Biochemist: Which surface of the target does this nanobody cover?

Structural biologist: A mostly helical patch, rich in alanine and leucine, on a predicted transcriptional regulator from Roseospirillum parvum with a lambda repressor-like DNA-binding domain. All the structures and outcomes here are computed, with the interface judged from models rather than measured.

Biochemist: The target sequence is: MNLRAIKHRAIDIRGLLHKRGLTLTGVALAAGLPEAACRVALRQPYYHAEQAIARALDTTAQRLFPERYEPDGTPLHPPKDGSAAAVRPASQKRDCA

The starting binder, numbered sequentially, is: QVQLQESGGGLVQAGGSLRLSCAASGNTSNILFTGWYRQAPGKEREFVASILETGTTYYADSVKGRFTISRDNAKNTVYLQMNSLKPEDTAVYYCAVVAPRVRNGYGLTTYWGQGTQVTVSS

This is the structural model for those sequences.
């Protein structure tokens, strides 16, 4: 997948999310992932973030990122053993620059 | 601007069930999602489950198939049905609502409940 195609897909995914009132950050936090996880998944393989985006868009991760899965949907980038990401409280105190 | 009241915690035997409730009040018109989190003694707070305003749900792998999150819009209340409880589920459970910042801001704000204790005995 070339860089231009990756950038076009990222724009399309953000647009589909925005039509639903969602953002990449919102989906990541809702899925219990680090806030940047879904942004990272747009550029490189990240199984759990891909699944979170796909669920939010009512589709499959294979449809969104076909080069990252086998035809039967098996990931070419197996997940880290299903551990939930630690969730830190958002904006409890002033954030560091 | 959003106040949360959790209820439904308690002591239950392993294999039992509990239903937690999170009632939201105040300005609830712009909620992005509601989630449940838990913290056991000596451990970090961890994600359990969430529900988006669109109805999409997410679950931690450790609770999939045993816990179900749902929402009653008429009551502005989100529920966590916890079945097949294990001693490892013992924790303080917190409800959180995530919403856009008030009118003149960008980004998200999280409102937390005070927590409800769930204790699962063997």
């Amino acid at each position: 997948m070339n860089l231009r195609a990756i950038k076009h897909r990222a724009i399309d995914i953000r647009g589909l999310l925005h039509k639903r009132g969602l953002t990449l950050t919102g989906v990541a936090l809702a899925a219990g992932l680090p806030e940047a996880a879904c942004r990272v998944a747009l550029r490189q393989p990240y199984y759990h973030a891909e699944q979170a985006i796909a669920r939010a868009l009512d589709t499959t991760a294979q449809r969104l990122f076909p080069e990252r899965y086998e035809p039967d949907g098996t990931p070419l980038h197996p997940p880290k053993d299903g551990s939930a990401a630690a969730v830190r409280p958002a904006s409890q105190k002033r954030d560091c620059a | 601007q959003v106040q949360l009241q959790e209820s439904g915690g308690g002591l239950v035997q392993a294999g039992g069930s509990l239903r937690l409730s999170c009632a939201a009040s105040g300005n609830t018109s712009n909620i992005l999602f509601t989630g449940w989190y838990r913290q056991a003694p000596g451990k970090e707070r961890e994600f359990v489950a969430s529900i988006l305003e669109t109805g999409t749900t997410y679950y931690a792998d450790s609770v999939k198939g045993r816990f179900t999150i749902s929402r009653d819009n008429a009551k502005n209340t989100v529920y966590l049905q916890m079945n097949s409880l294990k001693p490892e589920d013992t924790a303080v459970y917190y409800c959180a609502v995530v919403a856009p910042r008030v009118r003149n801001g960008y980004g998200l704000t999280t409102y937390w409940g005070q927590g409800t204790q769930v204790t699962v005995s063997s």

Take the binder substitutions L108→I and T110→L, in CDR3. L108 grazes target T25, G26 and L29, and T110 grazes target A90. What happens?

Structural biologist: The mutant ranks far lower than the start. I108 rests on target L29, and L110 finds no lasting partner. These small contact changes don't explain the drop.

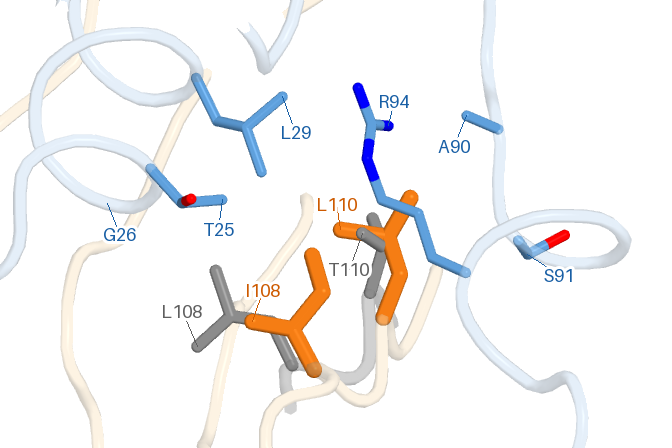
L108→I and T110→L near target T25, G26, L29 and A90, with old side chains gray, new ones orange and target residues blue. These views use one predicted model apiece and draw its polar contacts as dashes; the description keeps to bonds found in a majority of the models.

Biochemist: What about L108→E with F33→Q? F33, in CDR1, lies against target L29 and A30.

Structural biologist: Far worse than the start, with no reliable binding pose. Both substitutions put polar groups against a nonpolar surface, which is probably costly.

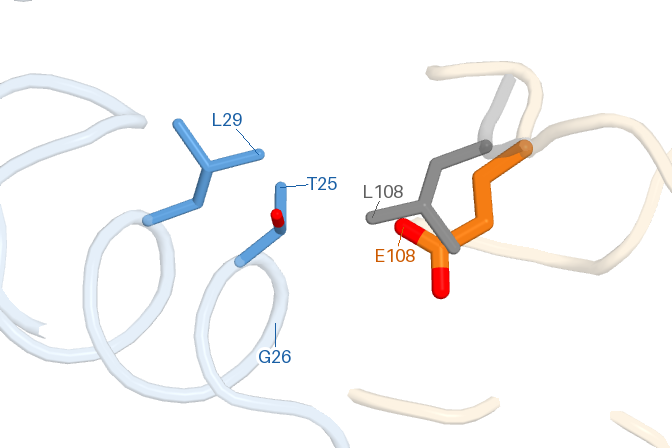
L108→E overlaid on the earlier pose, near target T25, G26 and L29.

Biochemist: And Y58→F with T110→L? Y58, in CDR2, covers target A30, A31, A52 and R55 and hydrogen-bonds to the A52 backbone.

Structural biologist: That ranks lower. F58 keeps the packing without the hydrogen bond. The binder shifts, with L52 leaving target A30 and W112 leaving target P89, while L110 again lacks a partner. Either substitution could be responsible.

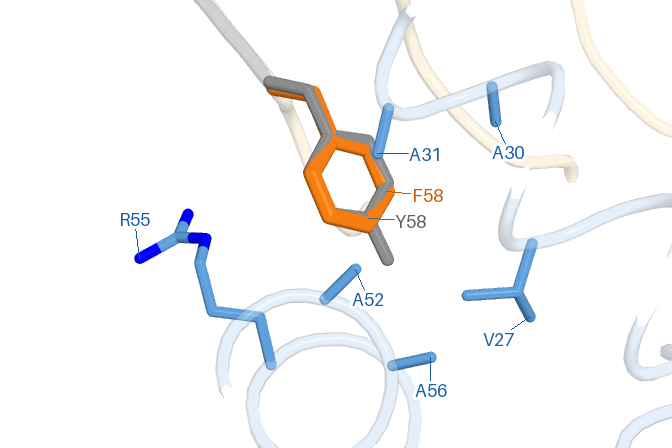
Y58→F beside target A30, A31, A52 and R55.

Biochemist: Next, L32→I and Y106→G. L32, in CDR1, brushes target G21, L22 and G26; Y106, in CDR3, has no consistent contact.

Structural biologist: This mutant ranks higher and becomes the running best. I32 only skims target L22, G106 makes no stable contact, and binder L52 loses its packing on target A30. The contacts don't account for the gain.

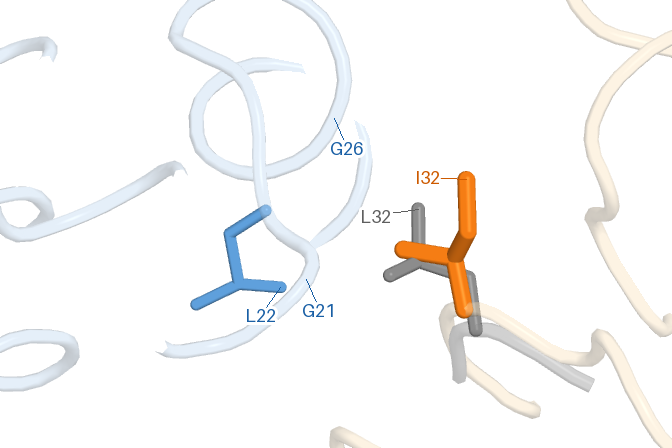
L32→I near target G21, L22 and G26.

Biochemist: On that background, S50→V and T109→D? S50, in CDR2, sits against target A30 and hydrogen-bonds to its backbone. T109, in CDR3, has no regular partner.

Structural biologist: It ranks far below the running best and can't be placed confidently. Valine is bulkier and lacks the hydroxyl, so it may fit poorly, though the added charge could also matter.

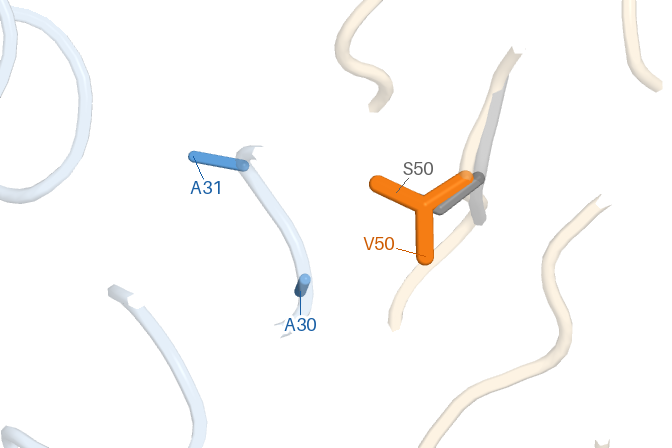
S50→V overlaid on the earlier pose, beside target A30 and A31.

Biochemist: How about Y58→L and T110→W? Y58 still holds its patch, and T110 lightly touches target P89 and A90.

Structural biologist: The ranking is far worse, and the pose uncertain. Leucine may not reproduce a flat ring's fit over the alanines, but the bulky tryptophan is also a suspect.

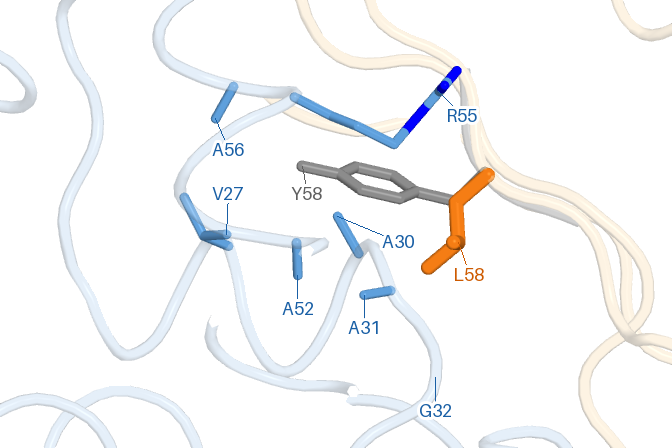
Y58→L overlaid on the earlier pose, near target A30, A31, A52 and R55.

Biochemist: Suppose S50→N and Y58→W replace both side chains that hydrogen-bond to the target backbone, at A30 and A52.

Structural biologist: That mutant ranks far lower, with no trustworthy pose. Enlarging two residues that both meet target A30 could crowd the interface.

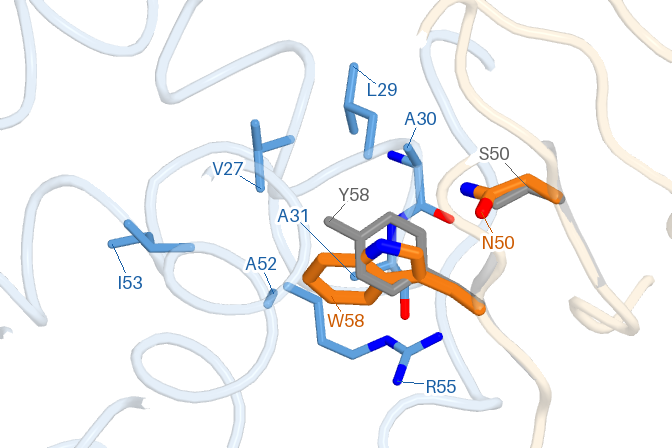
S50→N and Y58→W overlaid on the earlier pose, near target A30, A31, A52 and R55.

Biochemist: Then Y58→K, at the same patch, with L108→T? L108 now leans on target T25.

Structural biologist: Far lower than the running best, and the model settles on no convincing arrangement. Lysine would bring positive charge near target R55, and threonine offers less nonpolar surface; either might hurt.

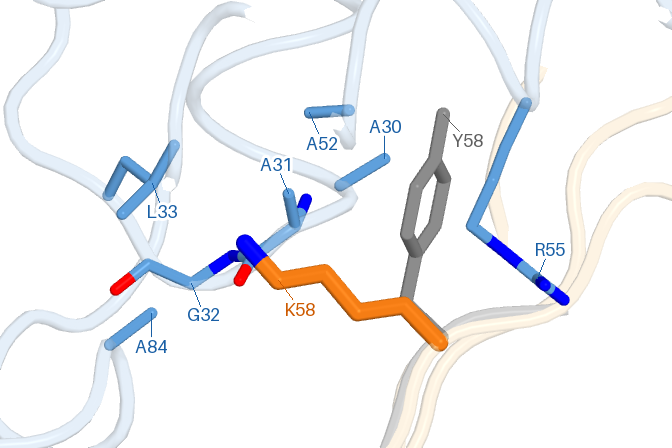
Y58→K overlaid on the earlier pose, near target A30, A31, A52 and R55.

Biochemist: What of I32→L with R101→Y? I32 skims target L22, and R101, in CDR3, has no persistent contact.

Structural biologist: It ranks worse. The pose moves, L32 packs against target L22 and G26, and binder L52 regains target A30, while Y101 finds no partner. Extra contacts evidently don't guarantee a higher rank.

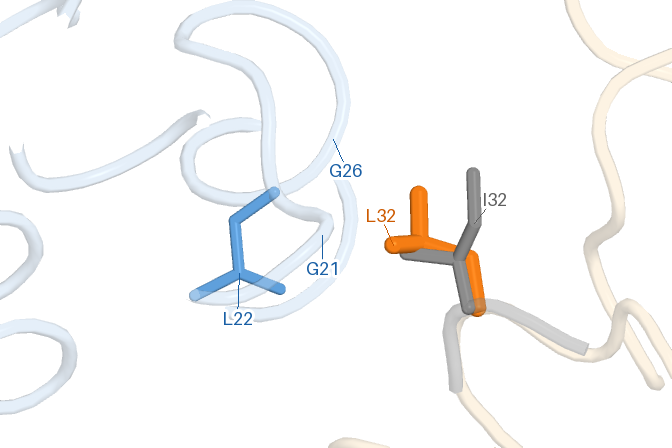
I32→L near target G21, L22 and G26.

Biochemist: Now F33→I and T57→L. F33 covers target L29 and A30, and T57, in CDR2, hydrogen-bonds through its backbone to target R55.

Structural biologist: The pair ranks far worse, leaving the binder's placement in doubt. Leucine retains the backbone groups, so the missing ring is a plausible cause, though not an isolated one.

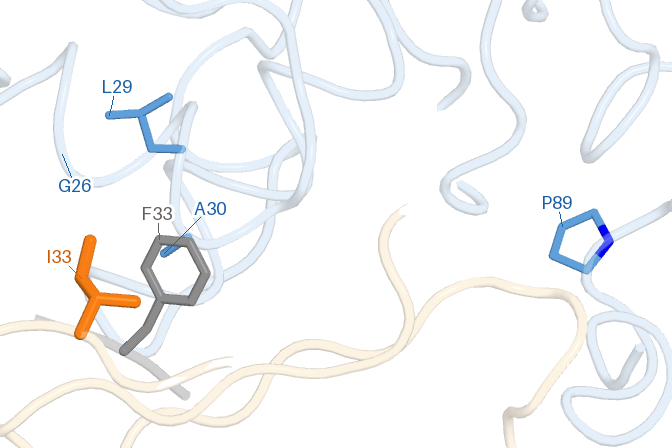
F33→I near target G26, L29 and A30.

Biochemist: And S50→T with T57→I, at the hydrogen bonds to target A30 and R55?

Structural biologist: This ranks far lower, without a dependable pose. Threonine keeps a hydroxyl, so position 50 may simply lack room for anything larger than serine. I57 could contribute too.

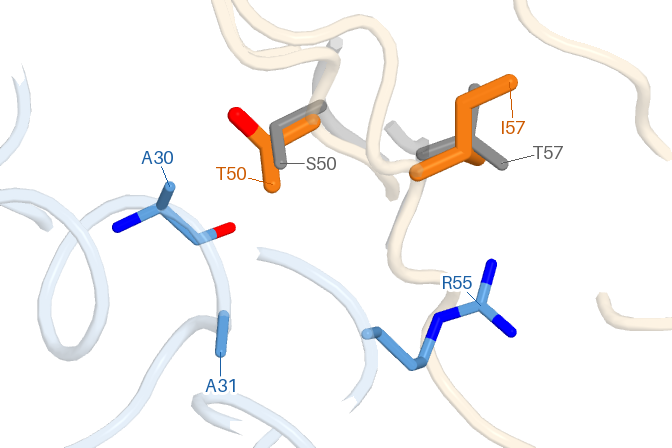
S50→T and T57→I overlaid on the earlier pose, near target A30, A31 and R55.

Biochemist: Consider Y58→F with G107→R. Y58 has its usual packing and hydrogen bond; G107, in CDR3, has no steady partner.

Structural biologist: The mutant ranks better and is the new running best. F58 still covers target A30, A31, A52 and R55, while R107 makes no lasting contact. Binder L52 recovers target A30, and binder T54 meets target L22. The hydroxyl looks dispensable here, but Y58→F ranks lower in its other pairing, so it can't take the credit alone.

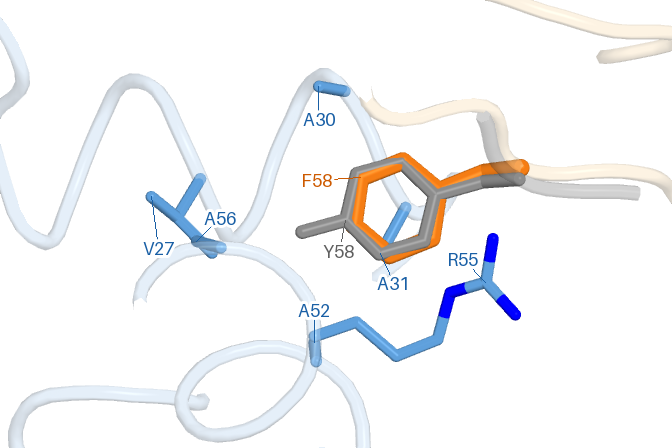
Y58→F against target A30, A31, A52 and R55.

Biochemist: From there, F33→L and F58→V? One ring covers target L29 and A30, the other A30, A31, A52 and R55.

Structural biologist: Far worse, and no credible pose emerges. Both replacements are hydrophobic, which suggests that ring size and shape matter at one or both sites.

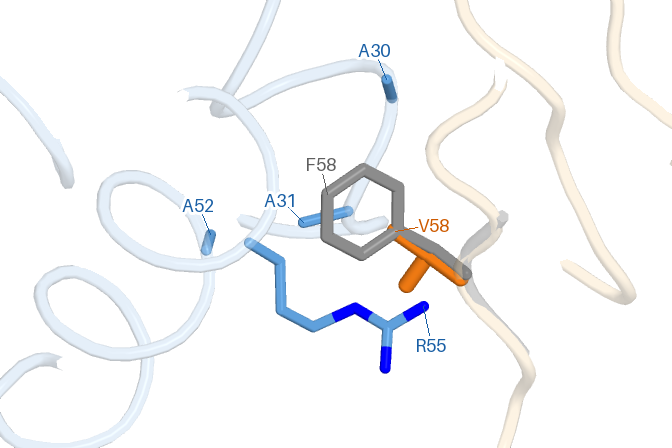
F58→V overlaid on the earlier pose, near target A30, A31, A52 and R55.

Biochemist: What about F58→I, on that patch, with L108→N, where leucine contacts target T25?

Structural biologist: Its rank is far lower and its pose unresolved. Isoleucine probably covers the alanines less well than a ring, and asparagine gives up a nonpolar contact.

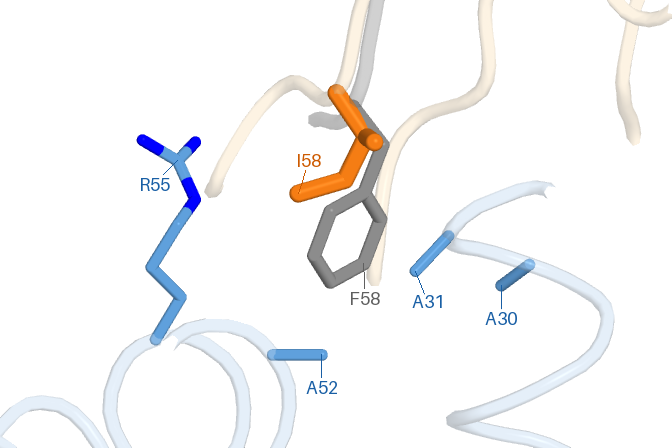
F58→I overlaid on the earlier pose, near target A30, A31, A52 and R55.

Biochemist: Then F33→Q and T56→D? F33 lies on target L29 and A30, and T56, in CDR2, against target R55.

Structural biologist: The mutant ranks far worse, with no clear binding mode. Aspartate could complement R55, so I suspect the lost ring more, as every mutant lacking F33 falls steeply.

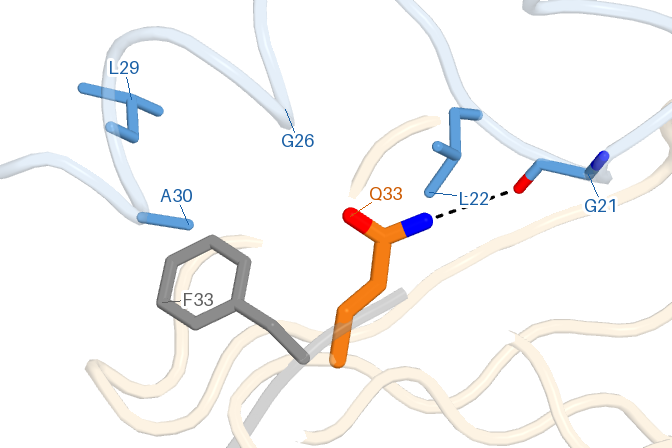
F33→Q near target G26, L29 and A30.

Biochemist: Take E53→S in CDR2 and P100→K in CDR3. Neither old residue touches the target consistently.

Structural biologist: This one ranks higher, so both are carried forward. S53 grazes target R20 and L22, K100 has no stable partner, and binder I32 now packs against target L22 and G26. A smaller residue at 53 or a freer CDR3 backbone may let the loops settle closer.

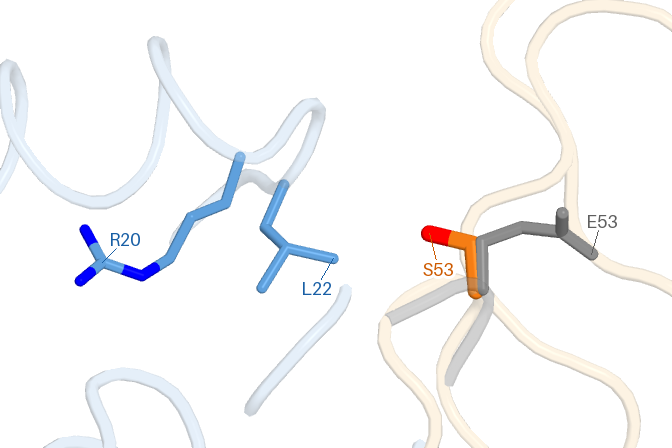
E53→S near target R20 and L22, with the old binder overlaid on the new pose.

Biochemist: And L52→M with T56→D? Binder L52, in CDR2, contacts target L22, A30 and A56, while T56 rests on target R55.

Structural biologist: It ranks lower than the running best, although D56 forms a salt bridge with target R55. M52 keeps target L22 and A30 but trades A56 for V27, and binder T54 loses target L22. The altered packing may outweigh the charge pair.

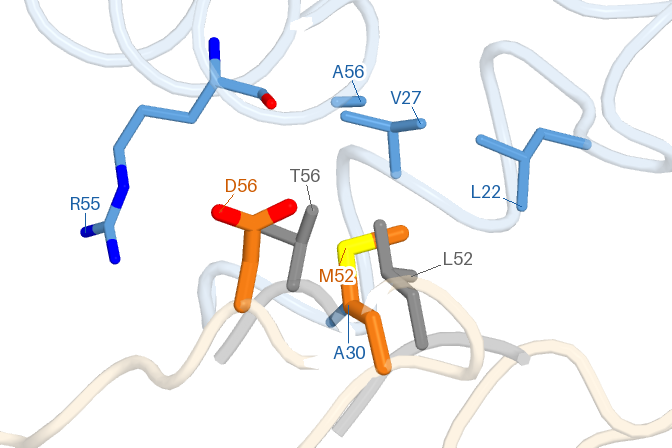
L52→M and T56→D near target L22, V27, A30, R55 and A56.

Biochemist: How do T57→Q and T110→V fare? T57 has its backbone bond to target R55, and T110 now has no regular contact.

Structural biologist: They rank about level with the running best, which stays. Q57 preserves the bond, as a backbone interaction allows. V110 packs against target P89 and S91 with no net gain.

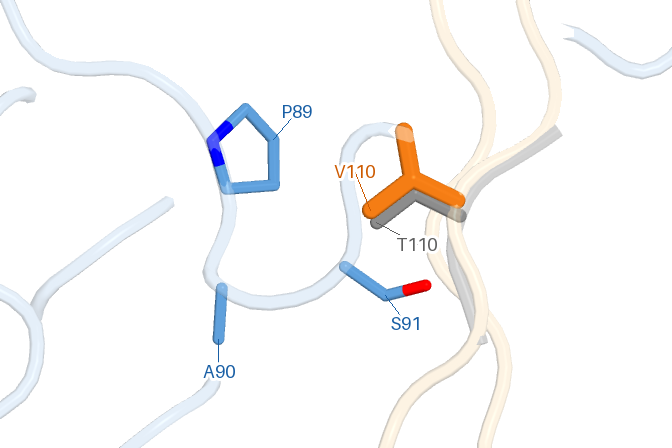
T110→V near target P89, A90 and S91.

Biochemist: Which design is best overall?

Structural biologist: The one carrying L32→I, E53→S, Y58→F, P100→K, Y106→G and G107→R. It ranks far higher than the start, and its predicted interface is confident.

Its sequence is: QVQLQESGGGLVQAGGSLRLSCAASGNTSNIIFTGWYRQAPGKEREFVASILSTGTTFYADSVKGRFTISRDNAKNTVYLQMNSLKPEDTAVYYCAVVAKRVRNGGRLTTYWGQGTQVTVSS

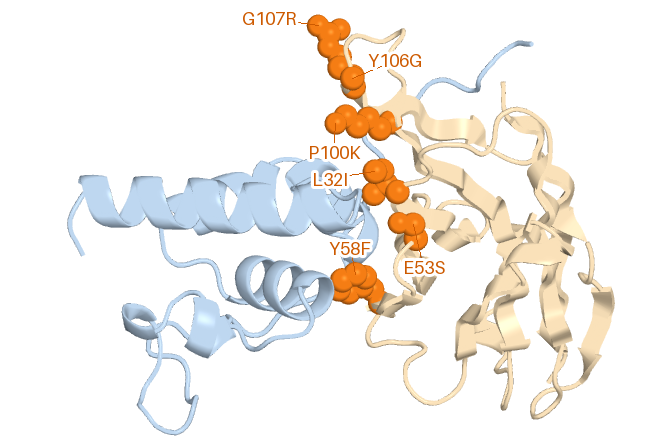
The final complex, with the target pale blue, the binder pale orange and side chains differing from the start as orange spheres.

Biochemist: So what does this target want from a binder?

Structural biologist: The predictions favor aromatic cover around target A30: binder F33 over G26, L29 and A30, the untested framework F47 over A30, A31 and G32, and phenylalanine or tyrosine at 58 over A30, A31, A52 and R55. They favor a small serine at 50, bonded to the target's A30 backbone. Binder I32, L52 and T54 gather around target L22, and binder L108 rests on target T25. Binder T56 and the backbone at 57, where glutamine is tolerated, hold target R55.

The substitutions come in pairs, so individual effects remain inferences. Still, the predictions argue against losing the rings at 33 or 58, enlarging 50, or replacing L108, and against assuming that an extra contact or salt bridge will raise the rank.